The starting design was a 119-residue nanobody, modelled against a BON domain-containing protein from Streptomyces, possibly just one domain of it. It sat across a helical face of the target and the neighbouring loops. All structures and outcomes here reflect how a structure prediction model saw the interface, and none was measured at the bench.

Target sequence: MPAPNSAPRIVSRADLLKVFLRTDEELATEIRRTVVERLFPLSHEAVKVTVTEGIATLTGQVRDSHLLGMAERLTHSVEGIVQVHCQLETPTSP

Starting nanobody: QVKLQESGGGLVQPGESLTLSCAVSVRLSDILIVGWYRQAPGKQREMVASIFSGGETYYLDSVKGRFTVSRDNTKNTVKLQMNSLKPEDTAIYYCNAIEVRGNRLNEYWGQGTQVTVSS

The two are predicted to dock like this:
Amino acid sequence: MPAPNSAPRIVSRADLLKVFLRTDEELATEIRRTVVERLFPLSHEAVKVTVTEGIATLTGQVRDSHLLGMAERLTHSVEGIVQVHCQLETPTSP
Amino acid sequence: QVKLQESGGGLVQPGESLTLSCAVSVRLSDILIVGWYRQAPGKQREMVASIFSGGETYYLDSVKGRFTVSRDNTKNTVKLQMNSLKPEDTAIYYCNAIEVRGNRLNEYWGQGTQVTVSS
């Protein structure tokens, strides 16, 4: 490997594998932090996020129903997510 | 980058009112959510009120009926009217903004303004 900072560095196989080996739990944690907690700050503890083989599922009840489509879209944009099942619900009465 | 500046904090007696203002450095139409958070010594920061770009508002249960959040798009400000203040409302109050840029949420915080309700 050439020395850093003085020549172009060839990206190793290990570096590439790190990019592609994010665990399902690492992805779920990112979704909780970067999507759920920011969009649903009063309801986020009632939201469960699971990821299985790049498929994210969001369940639970939230107060902010107008953001469900945005939550789905933003979750899908997390690198490593290939499909989103947004099953969030809102209370039927105020 | 979005800058937020809170103002309007102070020392008041129980039952009095304060109005907090949050000046936002960009058009409010570019901001998805503006929220007011508070943090008392030794406690976790908690959201007390939020207002969305569509005008919907949400409140922590303990402040409902006493606090009102509103926005003024022409002045690029969001206000928190706090009525019937109690010693339990004593905290540093922070303005928070959530901006959507493409497929990302960017979050910004103000520096905070102290509200003290004497006991």

Residues are numbered sequentially along each chain, not by an antibody scheme. In CDR1, the binder's Leu32 rested on target Met70, and Ile33 on target Leu39. In CDR2, Phe52 met target Leu67, and Tyr58 lay against target Arg63 and Asp64. CDR3 placed Ile98, Val100 and Asn103 on the target's Arg38, Met70 and Ser77, respectively. Binder Leu105 sat among target Arg38, Leu39 and Leu74, with a backbone hydrogen bond to Arg38. From the framework, Met47 covered target Pro41 and Leu42, while Asp61 formed a salt bridge with target Arg63 and Lys64 brought a like charge close to that arginine.

Round 1 made the edits Y58F and N103H, and the variant came out behind the starting design in the prediction. The first edit removed the hydroxyl from the ring lying on target Arg63 and Asp64, and the second put a larger imidazole where an amide had met target Ser77. The variant could not be placed reliably, so there were no new contacts to interpret, and both edits were dropped.

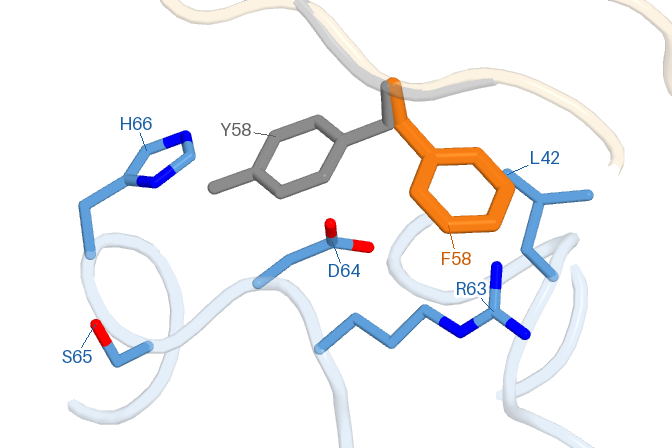
Y58F laid onto the earlier pose near target Arg63 and Asp64, with the old side chain gray, the new one orange and target residues blue. Here and below, any dashes link polar atoms that lie close in one sampled model; some don't hold up in repeat predictions, and the text doesn't count them.

In round 2, F52M alone gave a poorer predicted binder. A flexible thioether replaced the ring that had rested on target Leu67, and no dependable pose emerged. The starting interface may have relied on the ring's rigid shape, though there were no contacts to confirm this. The starting sequence remained the working design.

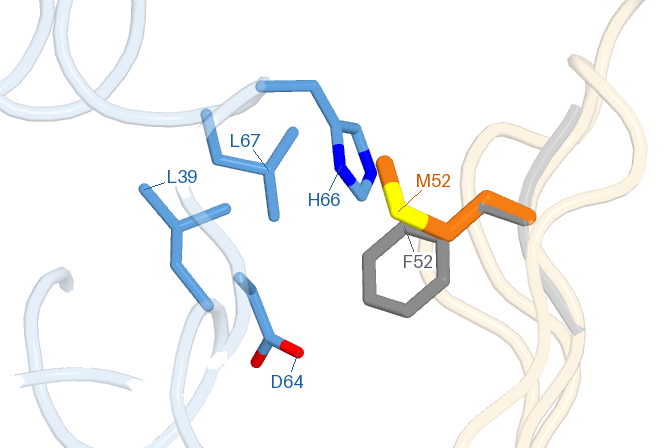
F52M laid onto the earlier pose, with target Leu39, Asp64, His66 and Leu67.

Round 3 paired I33R with Y58D and came out far ahead in the prediction. Where Ile33 had touched target Leu39, the longer Arg33 hydrogen-bonded to the backbone of target Arg38 and lay against Pro41. Asp58 exchanged the tyrosine's packing for a salt bridge with target Arg63 and a contact with Leu42, despite sitting near the like-charged target Asp64. Binder Leu60 also reached Leu42. Both new side chains had found polar partners, a plausible source of the gain, although their shares could not be separated. Both entered the working design.

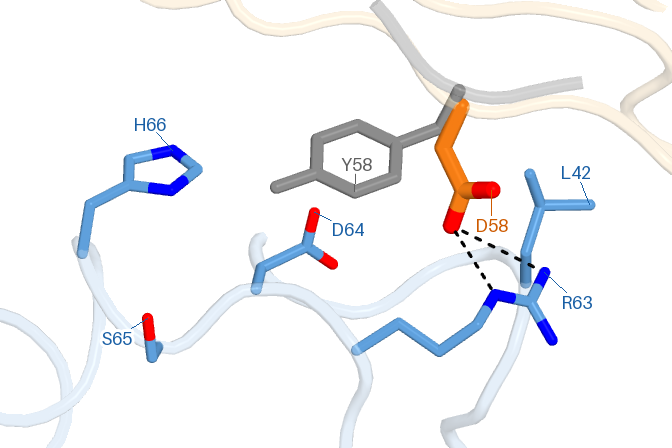
Y58D beside target Leu42, Arg63 and Asp64.

Y59W, in round 4, left the prediction about level. Tyrosine and tryptophan alike only grazed target Leu42 and Arg63, so the larger ring apparently had little to act on. Binder Lys64 was no longer close to target Arg63, but easing that like-charge approach brought no evident benefit. Tyr59 stayed.

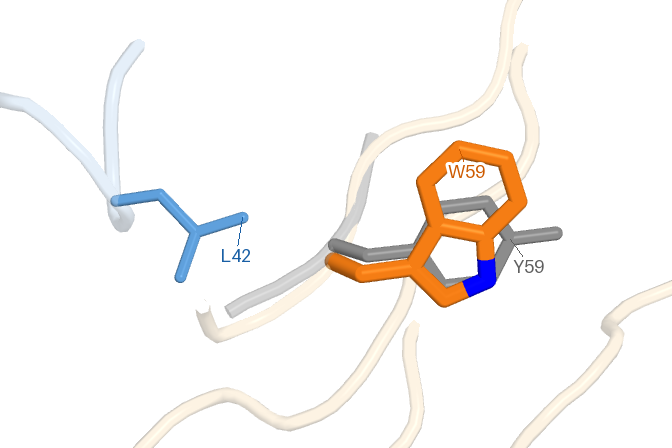
Y59W shown with target Leu42.

Round 5 introduced D58L and I98D, producing a far poorer predicted binder. Leucine could not replace the salt bridge from Asp58 to target Arg63, and aspartate removed the hydrocarbon that Ile98 had laid against target Arg38. An acid near that arginine might look attractive, but the variant had no trustworthy pose in which to check for a pairing. Either edit could have been responsible, and neither was kept.

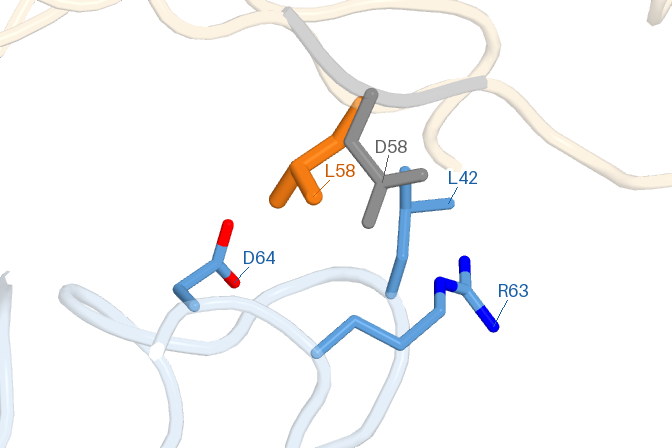
D58L laid onto the earlier pose, near target Leu42, Arg63 and Asp64.

With E56Y and V100L, round 6 roughly matched the working design in the prediction. Glu56 had leaned on target His66, and tyrosine extended that contact to Asp64. Val100, which by now only brushed target Arg73, became a leucine that reached Met70. Binder Asp61 also regained its salt bridge with target Arg63. The added contacts did not explain the flat result, and the pair was set aside.

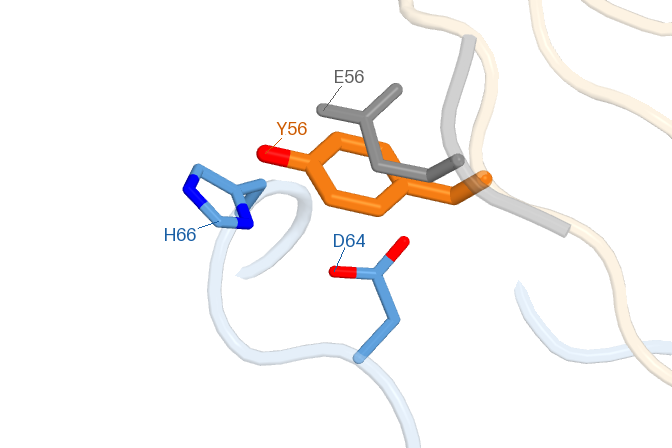
E56Y next to target Asp64 and His66.

Round 7 tried E56G and N103L, again with little predicted change. Gly56 gave up the contact with target His66 but made a backbone hydrogen bond to Asp64, while position 103 moved from target Ser77 to Arg73. Elsewhere, binder Leu32 traded target Met70 for Leu67, and Phe52 picked up target Phe40 and Asp64. In CDR3, Ile98 lost target Arg38 and Leu105 lost target Leu39. Gains and losses may have cancelled, and the working design stood.

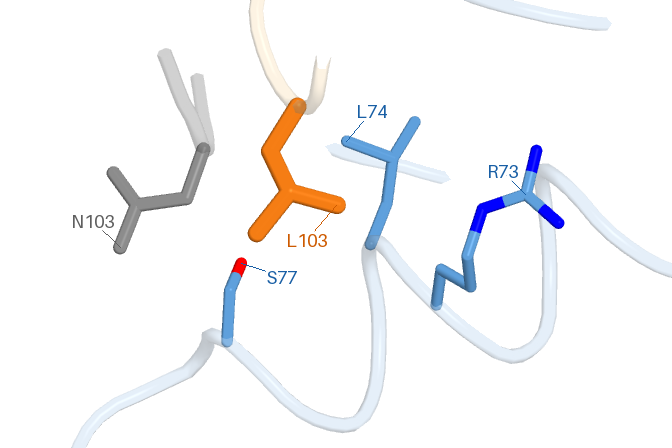
N103L with target Arg73, Leu74 and Ser77.

F52M and I98S together made round 8 a draw in the prediction. Met52 held the ring's contact with target Leu67, whereas the small, polar Ser98 let go of target Arg38. Binder Leu32 gained target Leu67, Arg33 bonded to the backbone of target Leu39, and Asp61 paired with target Arg63, but Leu105 slipped off target Leu74. Methionine had hurt in round 2, so its effect seemed to depend on the surrounding sequence. Neither edit was carried forward.

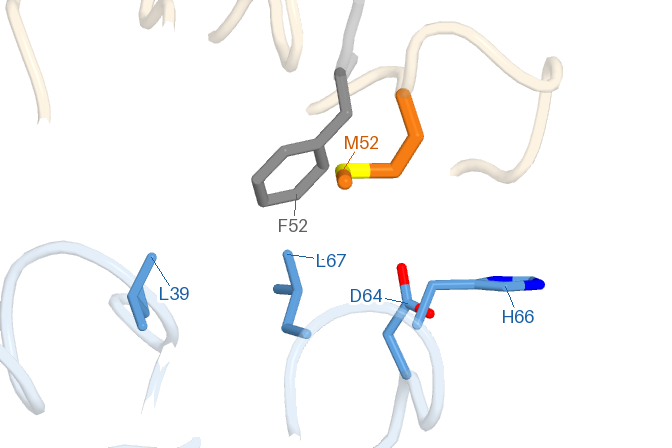
F52M among target Leu39, Asp64, His66 and Leu67.

Round 9, R33W with E56H, fell far behind in the prediction. Arg33 had bonded to the backbone of target Arg38 and touched Pro41, and Glu56 had met target His66. With both replaced, the nanobody found no convincing placement. A rigid indole may fit poorly where a slender, positive side chain had reached the backbone, but the histidine could not be cleared of blame. Both edits were discarded.

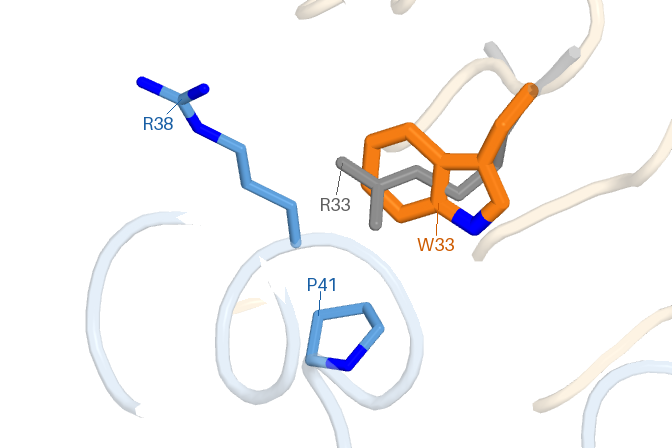
R33W laid onto the earlier pose, beside target Arg38 and Pro41.

In round 10, E56T and D58Y yielded a poorer predicted binder. Thr56 lost target His66 and found no lasting partner. The restored Tyr58 lay against target Leu42, Arg63 and Asp64 and hydrogen-bonded to Asp64, but the salt bridge was gone, as was binder Leu60's contact with Leu42. This was consistent with charge pairing at Arg63 being worth more than broad packing, though the threonine may also have cost something. The working design kept Glu56 and Asp58.

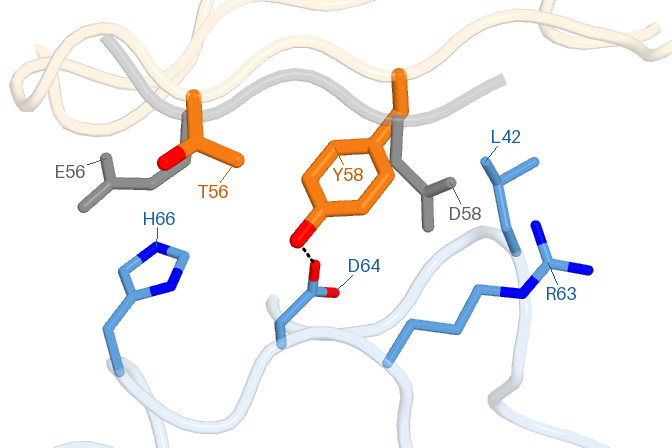
D58Y and E56T with target Leu42, Arg63, Asp64 and His66.

Round 11 combined F52L and Y59V, and the prediction hardly moved. Leucine met target Leu67 as phenylalanine had, suggesting that this contact did not require an aromatic ring. Val59 stayed at the fringe of target Leu42 and Arg63, like the tyrosine before it, and binder Asp61 formed its bridge to Arg63. The pair was not adopted.

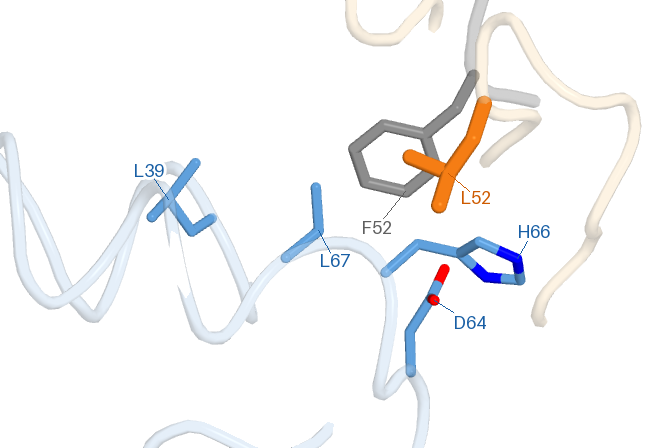
F52L near target Leu39, Asp64, His66 and Leu67.

Round 12 made V100L by itself, which came out ahead in the prediction. Valine had only skimmed target Arg73, whereas leucine, one carbon longer, settled onto target Met70 and Leu74. Better coverage of this hydrophobic helix surface was the likely reason. The same edit had brought no gain in round 6, where Leu100 did not reach Leu74, so E56Y may have offset it there. Leu100 joined the working design.

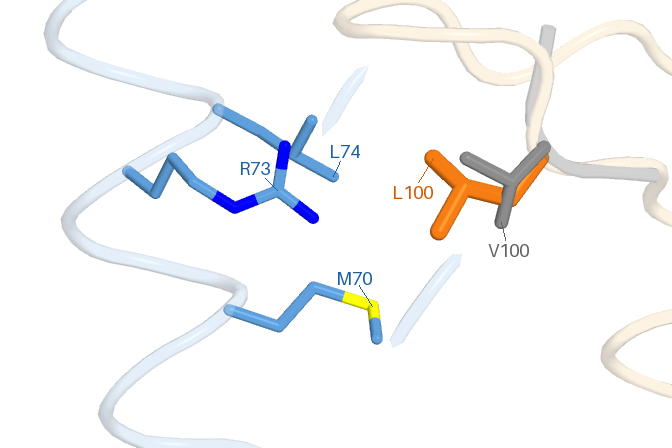
V100L with target Met70, Arg73 and Leu74.

F52N and E56N put round 13 behind in the prediction. Asn52 hydrogen-bonded to target Asp64 but gave up Leu67, and Asn56 kept only a glancing approach to target Asp64 and His66. Binder Asp58 was no longer close to the like charge of Asp64, yet that did not rescue the variant. Losing nonpolar cover on Leu67 was a plausible cause, though not an isolated one. Both edits were dropped.

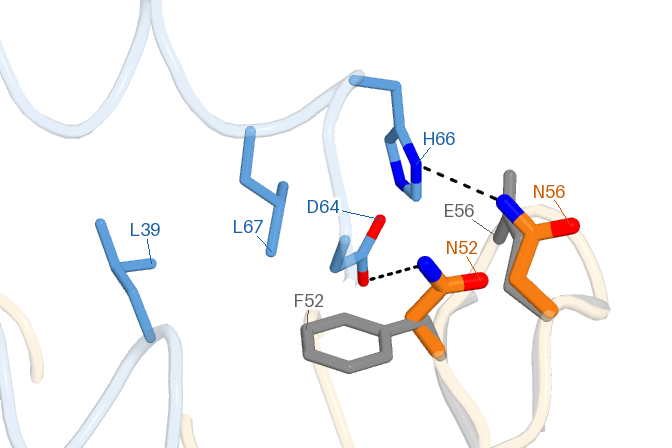
F52N and E56N with target Leu39, Asp64, His66 and Leu67.

Round 14 tested E56L and N103K, and the result was a poorer predicted binder. Leu56 lay on target Asp64 instead of His66, putting hydrocarbon against a charge. In the working design, Asn103 now hydrogen-bonded to target Arg73 and Ser77; lysine still touched Ser77 but made neither bond. Either change could have outweighed the easing of the like-charge approach between binder Asp58 and target Asp64. The working design was unchanged.

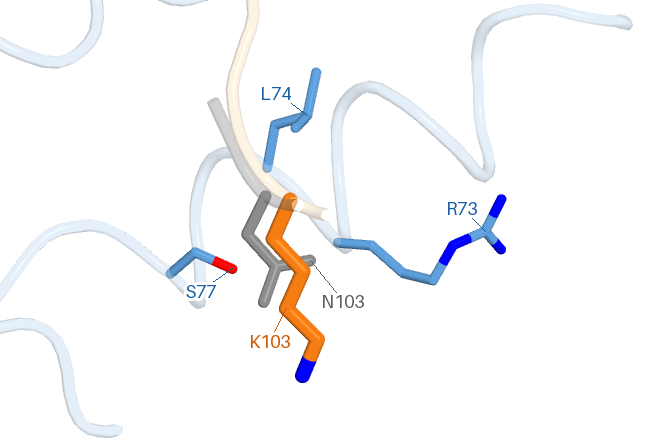
N103K beside target Arg73, Leu74 and Ser77.

In round 15, F52L with E107Q gave a better predicted binder. Leu52 preserved the contact with target Leu67. In CDR3, Glu107 had formed a salt bridge with target Arg38, and the neutral glutamine simply rested against it. Binder Arg33 gained a hydrogen bond to the backbone of target Leu39. That bond may have helped, but the contacts did not explain why giving up a salt bridge was affordable. F52L had been part of a level pair in round 11, which hinted at E107Q without isolating it. Both edits were carried forward.

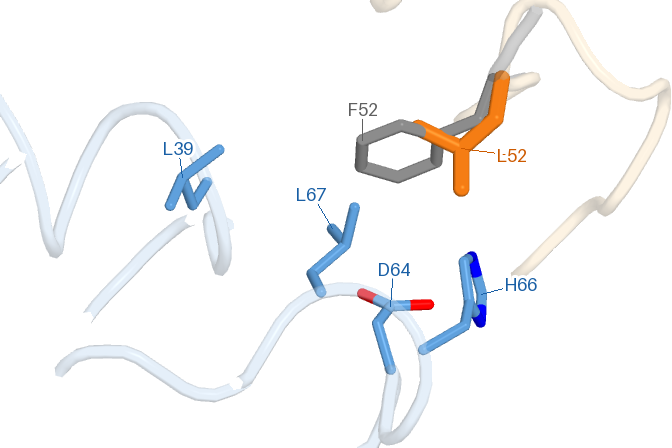
F52L shown against target Leu39, Asp64, His66 and Leu67.

I98L, the edit of round 16, finished about even in the prediction. Both isomers lay against target Arg38, so the position of the branch seemed to matter little. Binder Leu60 gained a contact with target Leu42, while Asn103 lost its hydrogen bond to target Ser77. Ile98 was retained.

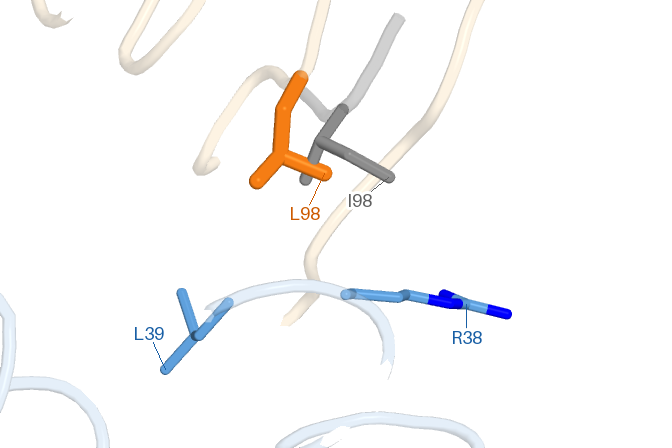
I98L next to target Arg38 and Leu39.

Round 17 brought L32F and E56K, with no clear predicted difference. Phe32 spread beyond the leucine's contact with target Met70 to Leu39 and Leu67. Lys56 made a salt bridge with target Asp64, where glutamate had by then only grazed His66. However, binder Leu100 lost target Leu74, which may have offset these additions. Neither edit was taken up.

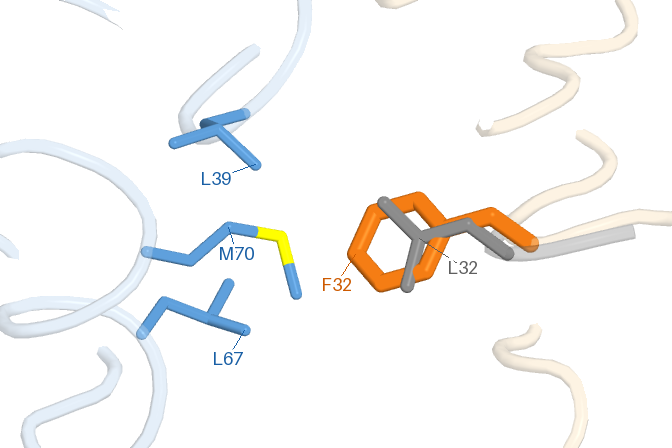
L32F among target Leu39, Leu67 and Met70.

Round 18 made R33K and Y59P and came out ahead in the prediction. Lys33 kept the arginine's hydrogen bond to the backbone of target Leu39, left Pro41, and formed a salt bridge with target Asp64. Tyr59 had been making a backbone hydrogen bond to target Arg63, which proline only brushed. The whole pose shifted: binder Tyr37 took over target Pro41 and Leu42 from Met47, Asp58 left Leu42, and Leu32 gained target Leu67. The new charge pair and a more constrained CDR2 backbone could each have contributed, and both edits were kept.

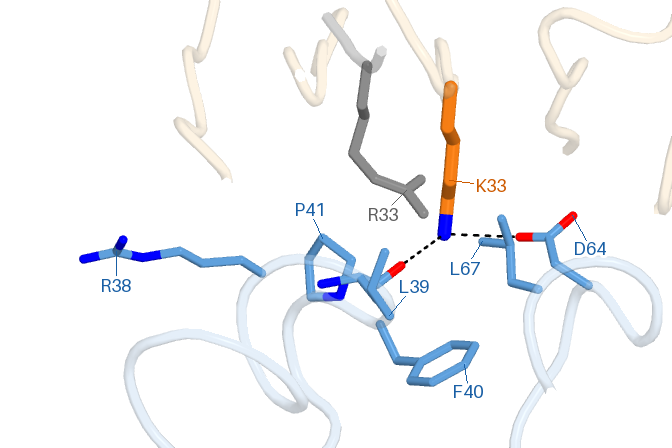
R33K with target Arg38, Leu39, Pro41 and Asp64.

That variant was the best of the run and a far better predicted binder than the start, with a confidently modelled interface. Relative to the starting sequence, it carried I33K, F52L, Y58D, Y59P, V100L and E107Q.

Final nanobody: QVKLQESGGGLVQPGESLTLSCAVSVRLSDILKVGWYRQAPGKQREMVASILSGGETDPLDSVKGRFTVSRDNTKNTVKLQMNSLKPEDTAIYYCNAIELRGNRLNQYWGQGTQVTVSS

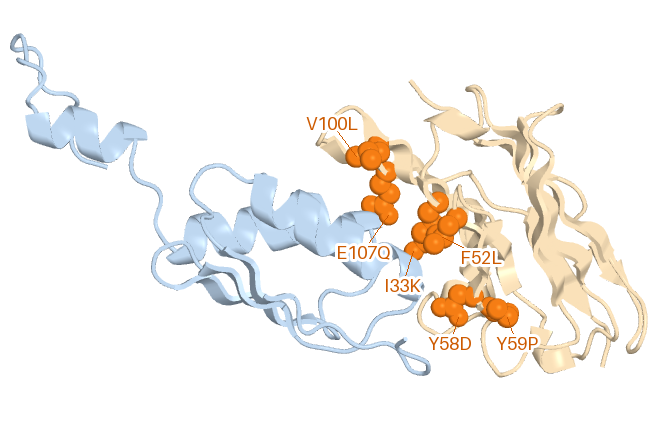
The final complex, with the target pale blue, the binder pale orange and the side chains that differ from the start as orange spheres.

Against this target, the predictions favored complementary charges at its Arg63 and Asp64 loop, together with nonpolar cover on its helices. Binder position 58 did best as an aspartate paired with target Arg63. Position 33 suited a long, flexible, positive side chain able to reach the target backbone at Arg38 or Leu39, and lysine also paired with Asp64. On the helices, the predictions favored leucine at 100 over target Met70 and Leu74, the only gain traced to a single edit, and a hydrophobic residue such as leucine at 52 over target Leu67. Binder Leu32 and Leu105 completed that cover, with Asn103 at target Ser77, Ile98 at target Arg38, and Tyr37 and a neutral Gln107 at target Pro41. Position 59 accepted very different residues, and no variant that replaced Glu56 came out ahead.

The predictions disfavored variants that removed the acid at 58, put a bulky aromatic at 33, made 52 small and polar, or placed histidine or lysine at 103, although each of those edits came with a partner. They also did not reliably reward added contacts, particularly when an existing hydrophobic contact was lost in exchange.